Antibody recognition of a BrnT family toxin

The target is a bacterial toxin of the BrnT family, and the sequence used may represent a single domain.

Target sequence: MFLAWTWDNEKNRTNKCDHGLSFESAQYVFRDLLAVSRPDPYPHEERWQTIGMIGNMTIFVVHTWPDPDPDTGEETGRIISAREATPYERRAYEEGTL

Starting antibody Fv, heavy and light variable domains: VH: QVQLQESGPGLVAPSQSLSITCTVSGFSLTNAHINWVRQPPGKGLEWLGMISFDDKTYYNSALKSRLSISKDNSKSQVFLKMNSLHTDDTARYYCARIRNAALGYWGQGTTVTVSS VL: DIVLTQSPASLSASVGETVTITCRASGNVDDDLAWYQQKQGKSPQLLVYYASKLADGVPSRFSGSGSGTQYSLKINSLQPDDFGSYYCQHRDEEVTFGGGTKLEIK

Predicted starting complex, target first:
């Protein structure tokens, strides 16, 4: 199943400015075997937090859960924000814990 | 006191299935990623797959059609099954836990010989 | 996807010498590279992670270095217990090991 990511272009631009991290780069976190995901508390849309690694950087990404297109089966999700993981989050990722 | 220990059948006939159990202690499987790695005699290491703390499974794409990984958190056990064995599947089989985003804890391994 | 090529495939060295083993990646791995030691008859043990960080309990005579596609493991003041095989490893969607380097002590 092909997984595709979308985003709001203005959000991507401000995220690059604020965190030095583009969504073009952040989407590759989802190829990381060790990536972990948990529900985000945002009440108005089902969102998830994923912690994983791109290159040698551990990042924290807020995103929607990918939905399959009923005609093609392509799964599409939306990236909302991305930042470098905190030292606590990085340690949890490195140890395989939550 | 993190420990992993593999147990398997030793000798298995070709075309049969292999089942290996990894029993862990000193940590909970709900907080660990467990990998399977094998090593044919005199050869290098080959990754087989992983089961994540939240039960997602990932497999070596070359072997995926023959592999199944599962676990029982309450028994502290992870299971590897491989179908349709060939003599080339003769190897020492290891389970290993992620630490420092690498394979930081290893079991002693168990040798499986596939022979008629 | 990423292929790791280790060299040399084997080498012999005397106690007290310094040796260097290399691992070349087919693409940039951004320091996401680990080294393992496997003493004869034993399980592999993690030596180095993130290209240059020593795992707990590993003597400081071991060091990892490199960037991009080229990485090295250096062993200073070689000890008798250092013989065995050494493997580099990268991880993305799958885990990939190098082919290994066998170190024999003269």

The site draws on three stretches of the toxin: Arg31 to Arg38, Met53 to Asn56, and Tyr93 to Leu98. Antibody residues carry H: or L: for the heavy or light chain, while target residues have no prefix. Numbering runs sequentially along each chain rather than following an antibody scheme. All structures and binding effects here are computed, not measured. Each variant is built on the working design, the best so far. Initially this is the starting antibody, which cannot be reliably placed on the toxin.

1. The first variant is H:N100S/L:E93D. Predicted affinity for the target worsens. The edits shorten polar side chains in CDR-H3 and CDR-L3, but neither parent nor variant has a dependable binding geometry, so contacts cannot explain the loss.

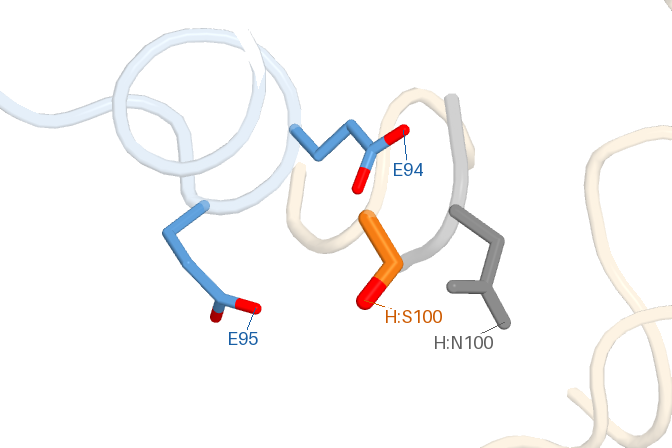
H:N100S is shown with Glu94 and Glu95, with the old side chain gray, the new one orange and target residues blue, as in all close-ups. Only one of the repeated predictions is pictured each time, with dashes for its possible hydrogen bonds; the description keeps to bonds found in a majority of the models.

2. The predicted affinity conferred by L:D31Q/L:E93L trails that of the working design. Both edits remove a negative charge, one from CDR-L1 and one from CDR-L3. The complex remains undefined, and the effect cannot be assigned to either.

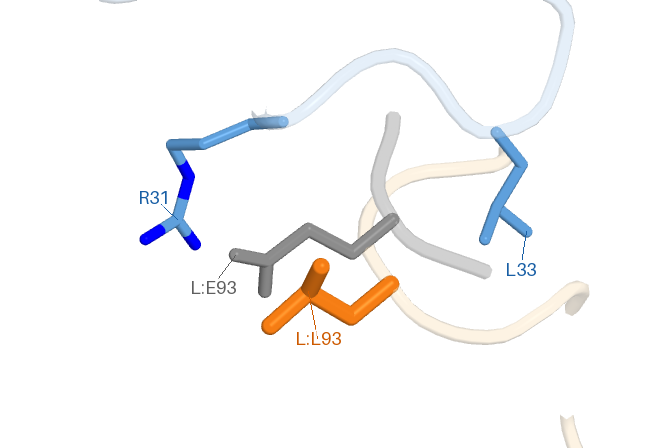
L:E93L is shown with target residues Arg31 and Leu33.

3. H:H33V is expected to leave the antibody less able to bind. A small, branched hydrocarbon replaces an imidazole ring in CDR-H1. There is again no trustworthy interface to interpret, and the starting sequence stays in place.

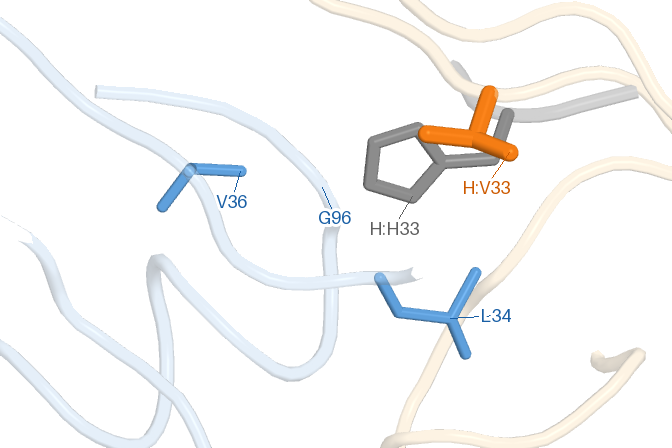
H:H33V is shown with target residues Leu34, Val36 and Gly96.

4. Introduced into the working design, H:K56D/L:D32T/L:V95L produces a large gain in predicted binding. A well-defined complex emerges. L:Leu95 in CDR-L3 rests against Leu33, L:Thr32 in CDR-L1 grazes Gly55, and H:Asp56 in CDR-H2 makes no lasting target contact. Leucine's extra reach toward a hydrophobic partner may help, although no edit is tested alone. All three are carried forward.

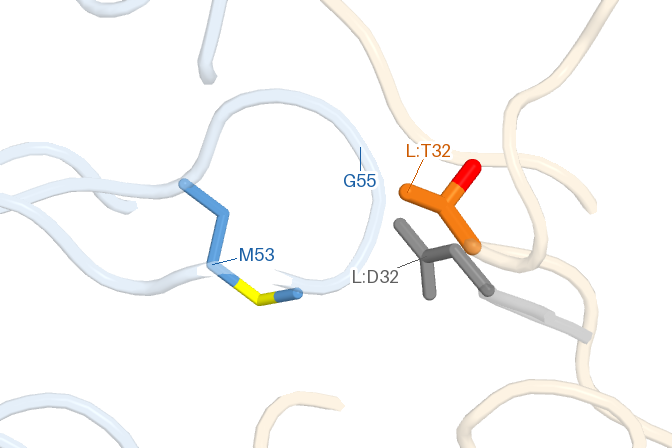
L:D32T is shown with target residues Met53 and Gly55.

5. For H:A32I/H:N100R/L:D92P, modelled binding deteriorates sharply relative to the working design. All three original residues form main-chain hydrogen bonds: H:Ala32 with Gly96, H:Asn100 with Glu94 and Glu95, and L:Asp92 with Leu33. The variant has no reliable placement. Bulkier side chains, or proline's constrained ring and missing amide hydrogen, could disturb such close backbone pairing.

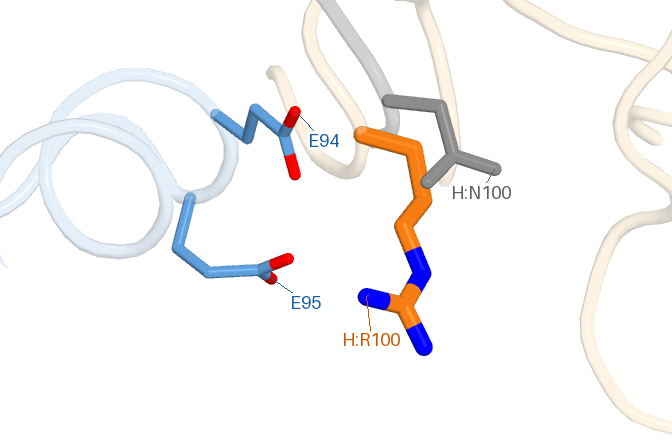
H:N100R is shown with target residues Glu94 and Glu95.

6. The next edit is H:R99H. Predicted affinity is roughly maintained. In CDR-H3, arginine lies against Glu95 and forms a salt bridge with it, whereas histidine keeps the packing and supplies a hydrogen bond. A polar partner may therefore suffice for this carboxylate. The working design keeps arginine.

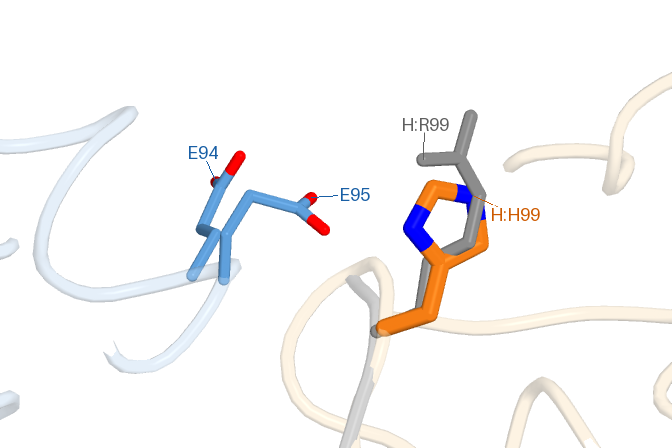
H:R99H is shown with target residues Glu94 and Glu95.

7. The computed affinity conferred by H:N100I falls far below that of the working design. Asparagine at this position bonds through its backbone to Glu94 and Glu95, and with isoleucine the complex is no longer well defined. Since isoleucine has the same backbone atoms, the effect is probably indirect. Its branched, nonpolar side chain may disfavor the loop's shape or suit the acidic surroundings poorly.

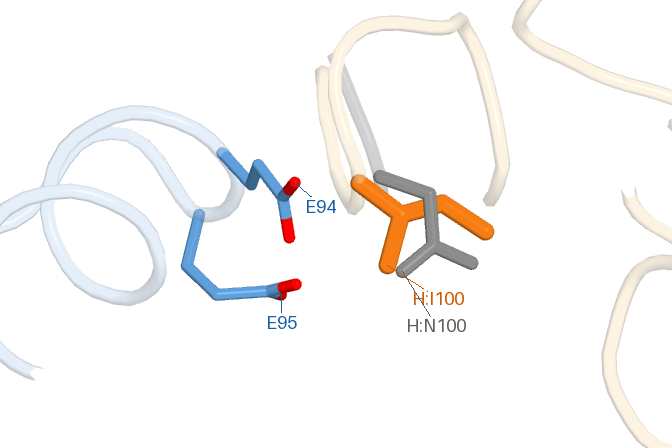
H:N100I is shown with target residues Glu94 and Glu95.

8. L:R91V is predicted to leave the antibody far less able to bind. This CDR-L3 arginine forms a salt bridge with Asp32, lies against Leu33 and Leu34, and hydrogen-bonds to Tyr93. Valine lacks the charge, reach and side-chain donors for that combination, which plausibly explains why no convincing complex remains.

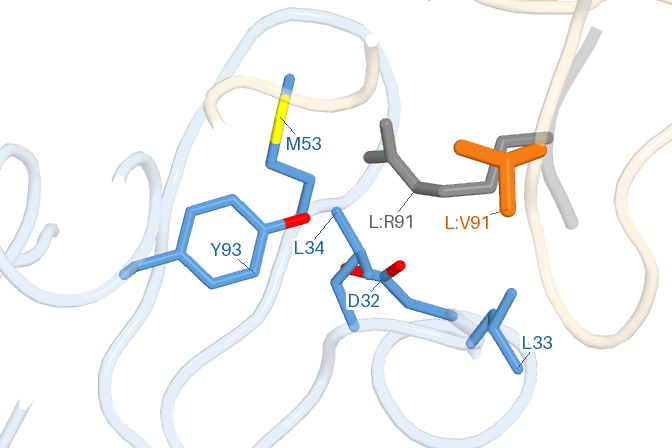
L:R91V is shown with target residues Asp32, Leu33, Leu34, Met53 and Tyr93.

9. Introduced into the working design, L:D30N/L:T32N produces a gain in modelled binding. L:Asn30 sits against Gly55 as the aspartate did, while L:Asn32 exchanges threonine's glancing contact with Gly55 for packing against Met53. Either the new contact or the removal of a charge beside this uncharged patch could be responsible. Both edits are kept.

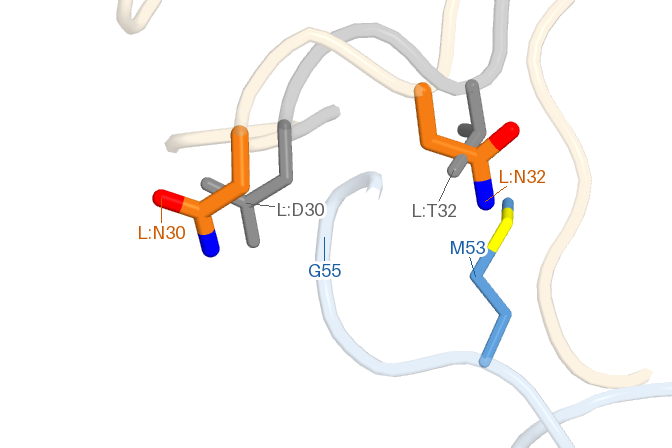
L:D30N/L:T32N is shown with target residues Met53 and Gly55.

10. With H:F53Y/L:R91G, predicted binding deteriorates severely. H:Phe53 in CDR-H2 had contacted Val36 and Leu98, and L:Arg91 had linked Asp32, Leu33, Leu34 and Tyr93. The variant cannot be placed with confidence. Given the valine result, losing the arginine may be enough, but tyrosine's added hydroxyl could also contribute.

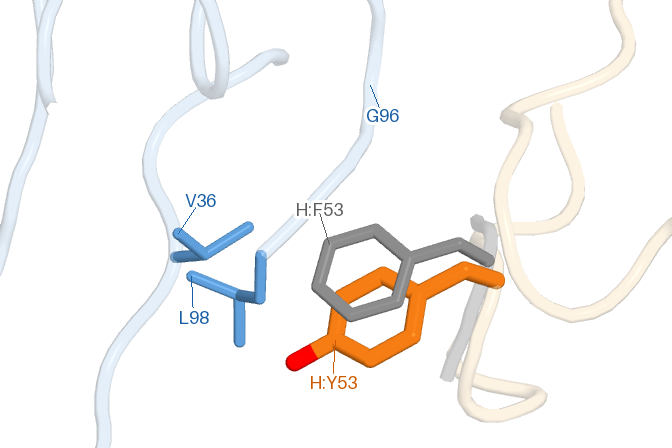
H:F53Y is shown with target residues Val36, Gly96 and Leu98.

11. This variant combines H:Y58I/H:R97A/L:L95V. Predicted affinity worsens greatly. In the working design, H:Tyr58 presses against Leu33, L:Leu95 now only brushes it, and H:Arg97 has marginal contact with Glu95. No dependable geometry survives the edits. Thinner packing around Leu33 is one possible cause, and altered support for CDR-H3 is another.

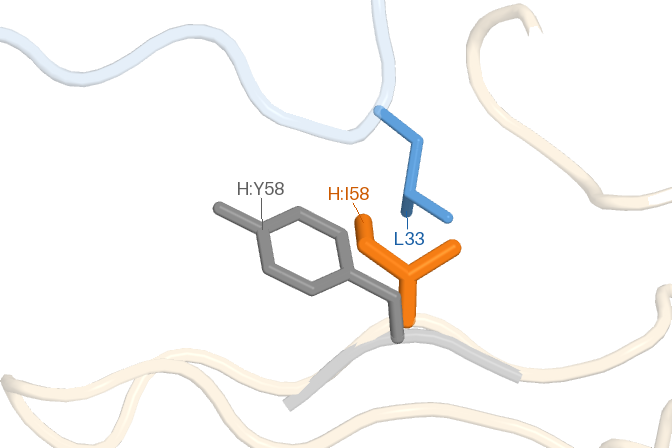
H:Y58I is shown with target residue Leu33.

12. The predicted affinity conferred by H:F53L exceeds that of the working design. Leucine retains the contacts with Val36 and Leu98 and adds Thr97, while neighboring H:Asp54 gains a salt bridge with Arg38. The smaller hydrophobic side chain may let CDR-H2 settle more closely than the rigid ring allows. The edit joins the working design.

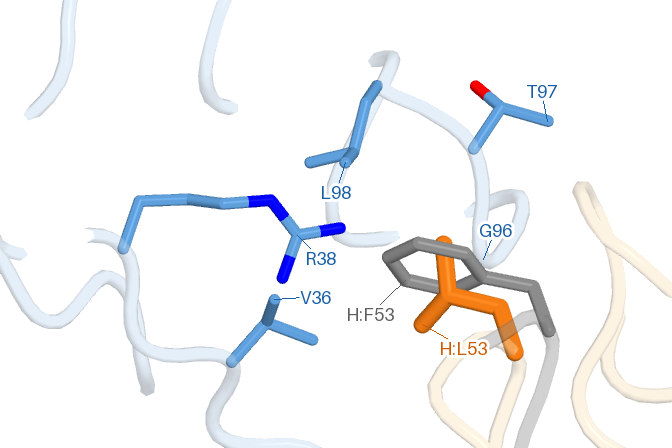
H:F53L is shown with target residues Val36, Arg38, Gly96, Thr97 and Leu98.

13. H:N100D/H:A101V is expected to leave the antibody less able to bind. Both positions keep their main-chain bonds with Glu94, and H:Val101 adds packing against Leu34 and Tyr93. However, H:Asp100 brings a negative charge close to Glu95 in place of a hydrogen bond, and H:Ala32 loses its backbone bond with Gly96. Repulsion and lost bonds appear to outweigh the extra packing, though the two edits cannot be separated.

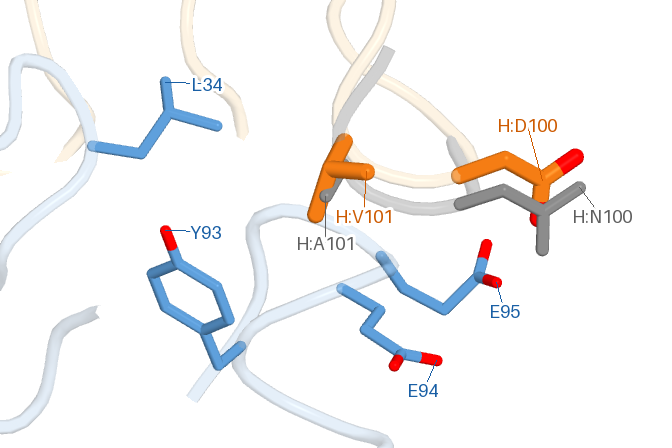
H:N100D/H:A101V is shown with target residues Leu34, Tyr93, Glu94 and Glu95.

14. Introduced into the working design, H:L53Y/H:Y58L produces a large loss in computed binding. H:Leu53 had covered Val36, Thr97 and Leu98, and H:Tyr58 had met Leu33. The variant's placement is uncertain. Tyrosine may crowd the first patch, or leucine may cover the second poorly. This agrees with variants 10 and 11, although none isolates either change.

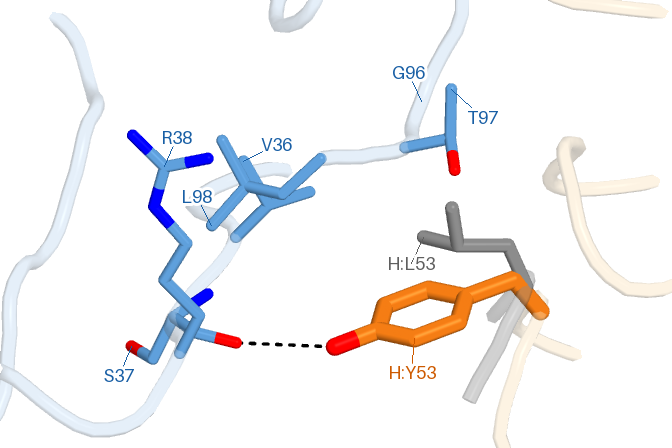
H:L53Y is shown with target residues Val36, Ser37, Arg38, Gly96, Thr97 and Leu98.

15. For L:R91I, modelled binding deteriorates steeply relative to the working design. Isoleucine could in principle pack against Leu33 and Leu34, but it cannot replace arginine's bonds to Asp32 and Tyr93. As with valine, the complex loses definition, suggesting that hydrophobic character alone is insufficient here.

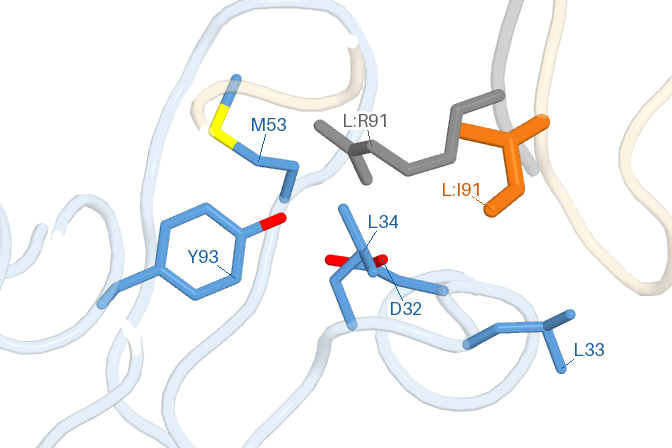
L:R91I is shown with target residues Asp32, Leu33, Leu34, Met53 and Tyr93.

16. The edit here is L:N32H. Predicted affinity worsens. Histidine preserves asparagine's contact with Met53, adds packing against Gly55 and hydrogen-bonds to that glycine's backbone. These richer contacts do not explain the loss, and asparagine stays.

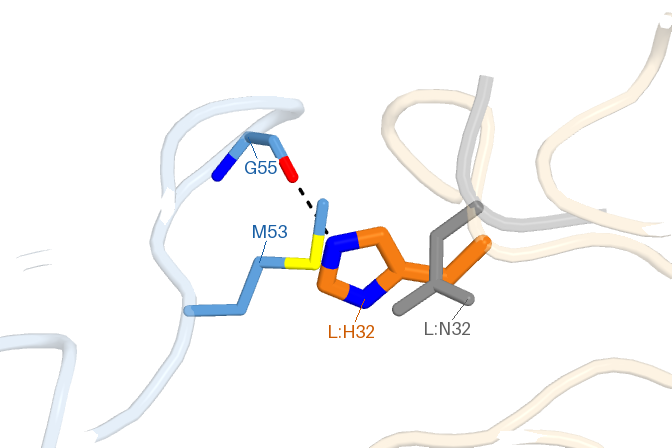
L:N32H is shown with target residues Met53 and Gly55.

The best design overall is variant 12, which differs from the start by H:F53L/H:K56D/L:D30N/L:D32N/L:V95L. It has a confidently modelled interface and is predicted to bind far better than the starting antibody.

Final sequence: VH: QVQLQESGPGLVAPSQSLSITCTVSGFSLTNAHINWVRQPPGKGLEWLGMISLDDDTYYNSALKSRLSISKDNSKSQVFLKMNSLHTDDTARYYCARIRNAALGYWGQGTTVTVSS VL: DIVLTQSPASLSASVGETVTITCRASGNVNDNLAWYQQKQGKSPQLLVYYASKLADGVPSRFSGSGSGTQYSLKINSLQPDDFGSYYCQHRDEELTFGGGTKLEIK

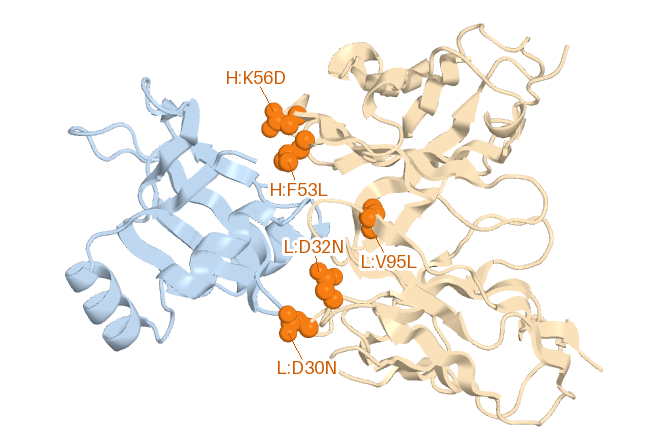
The final complex is shown with the target pale blue, the antibody pale orange and the side chains that differ from the start as orange spheres.

The predictions favor a binder that surrounds the toxin's Leu33 and Leu34 with hydrophobic and aromatic side chains. H:Trp47, H:Met50, H:Tyr58 and L:Leu95 meet Leu33, while H:His33, H:Met50 and H:Ile98 meet Leu34. The clearest preference is for L:Arg91, which touches both leucines and also bonds to Asp32 and Tyr93. Beside it, L:Asp92 pairs with the backbone of Leu33, and L:Glu93 forms a salt bridge with Arg31.

Along Glu94 to Gly96, the favored design makes backbone hydrogen bonds through compact, neutral residues: H:Asn100, H:Ala101 and H:Ala32. Either arginine or histidine serves at H:99. Leucine is preferred to phenylalanine at H:53, and the neutral amides L:Asn30 and L:Asn32 together suit Gly55 and Met53.

The predictions argue against aliphatic replacements for L:Arg91, isoleucine at H:100, valine at H:33 and histidine at L:32. Less certainly, because the evidence comes from combined edits, they also disfavor a charge at H:100, tyrosine at H:53, proline at L:92 and loss of the ring at H:58.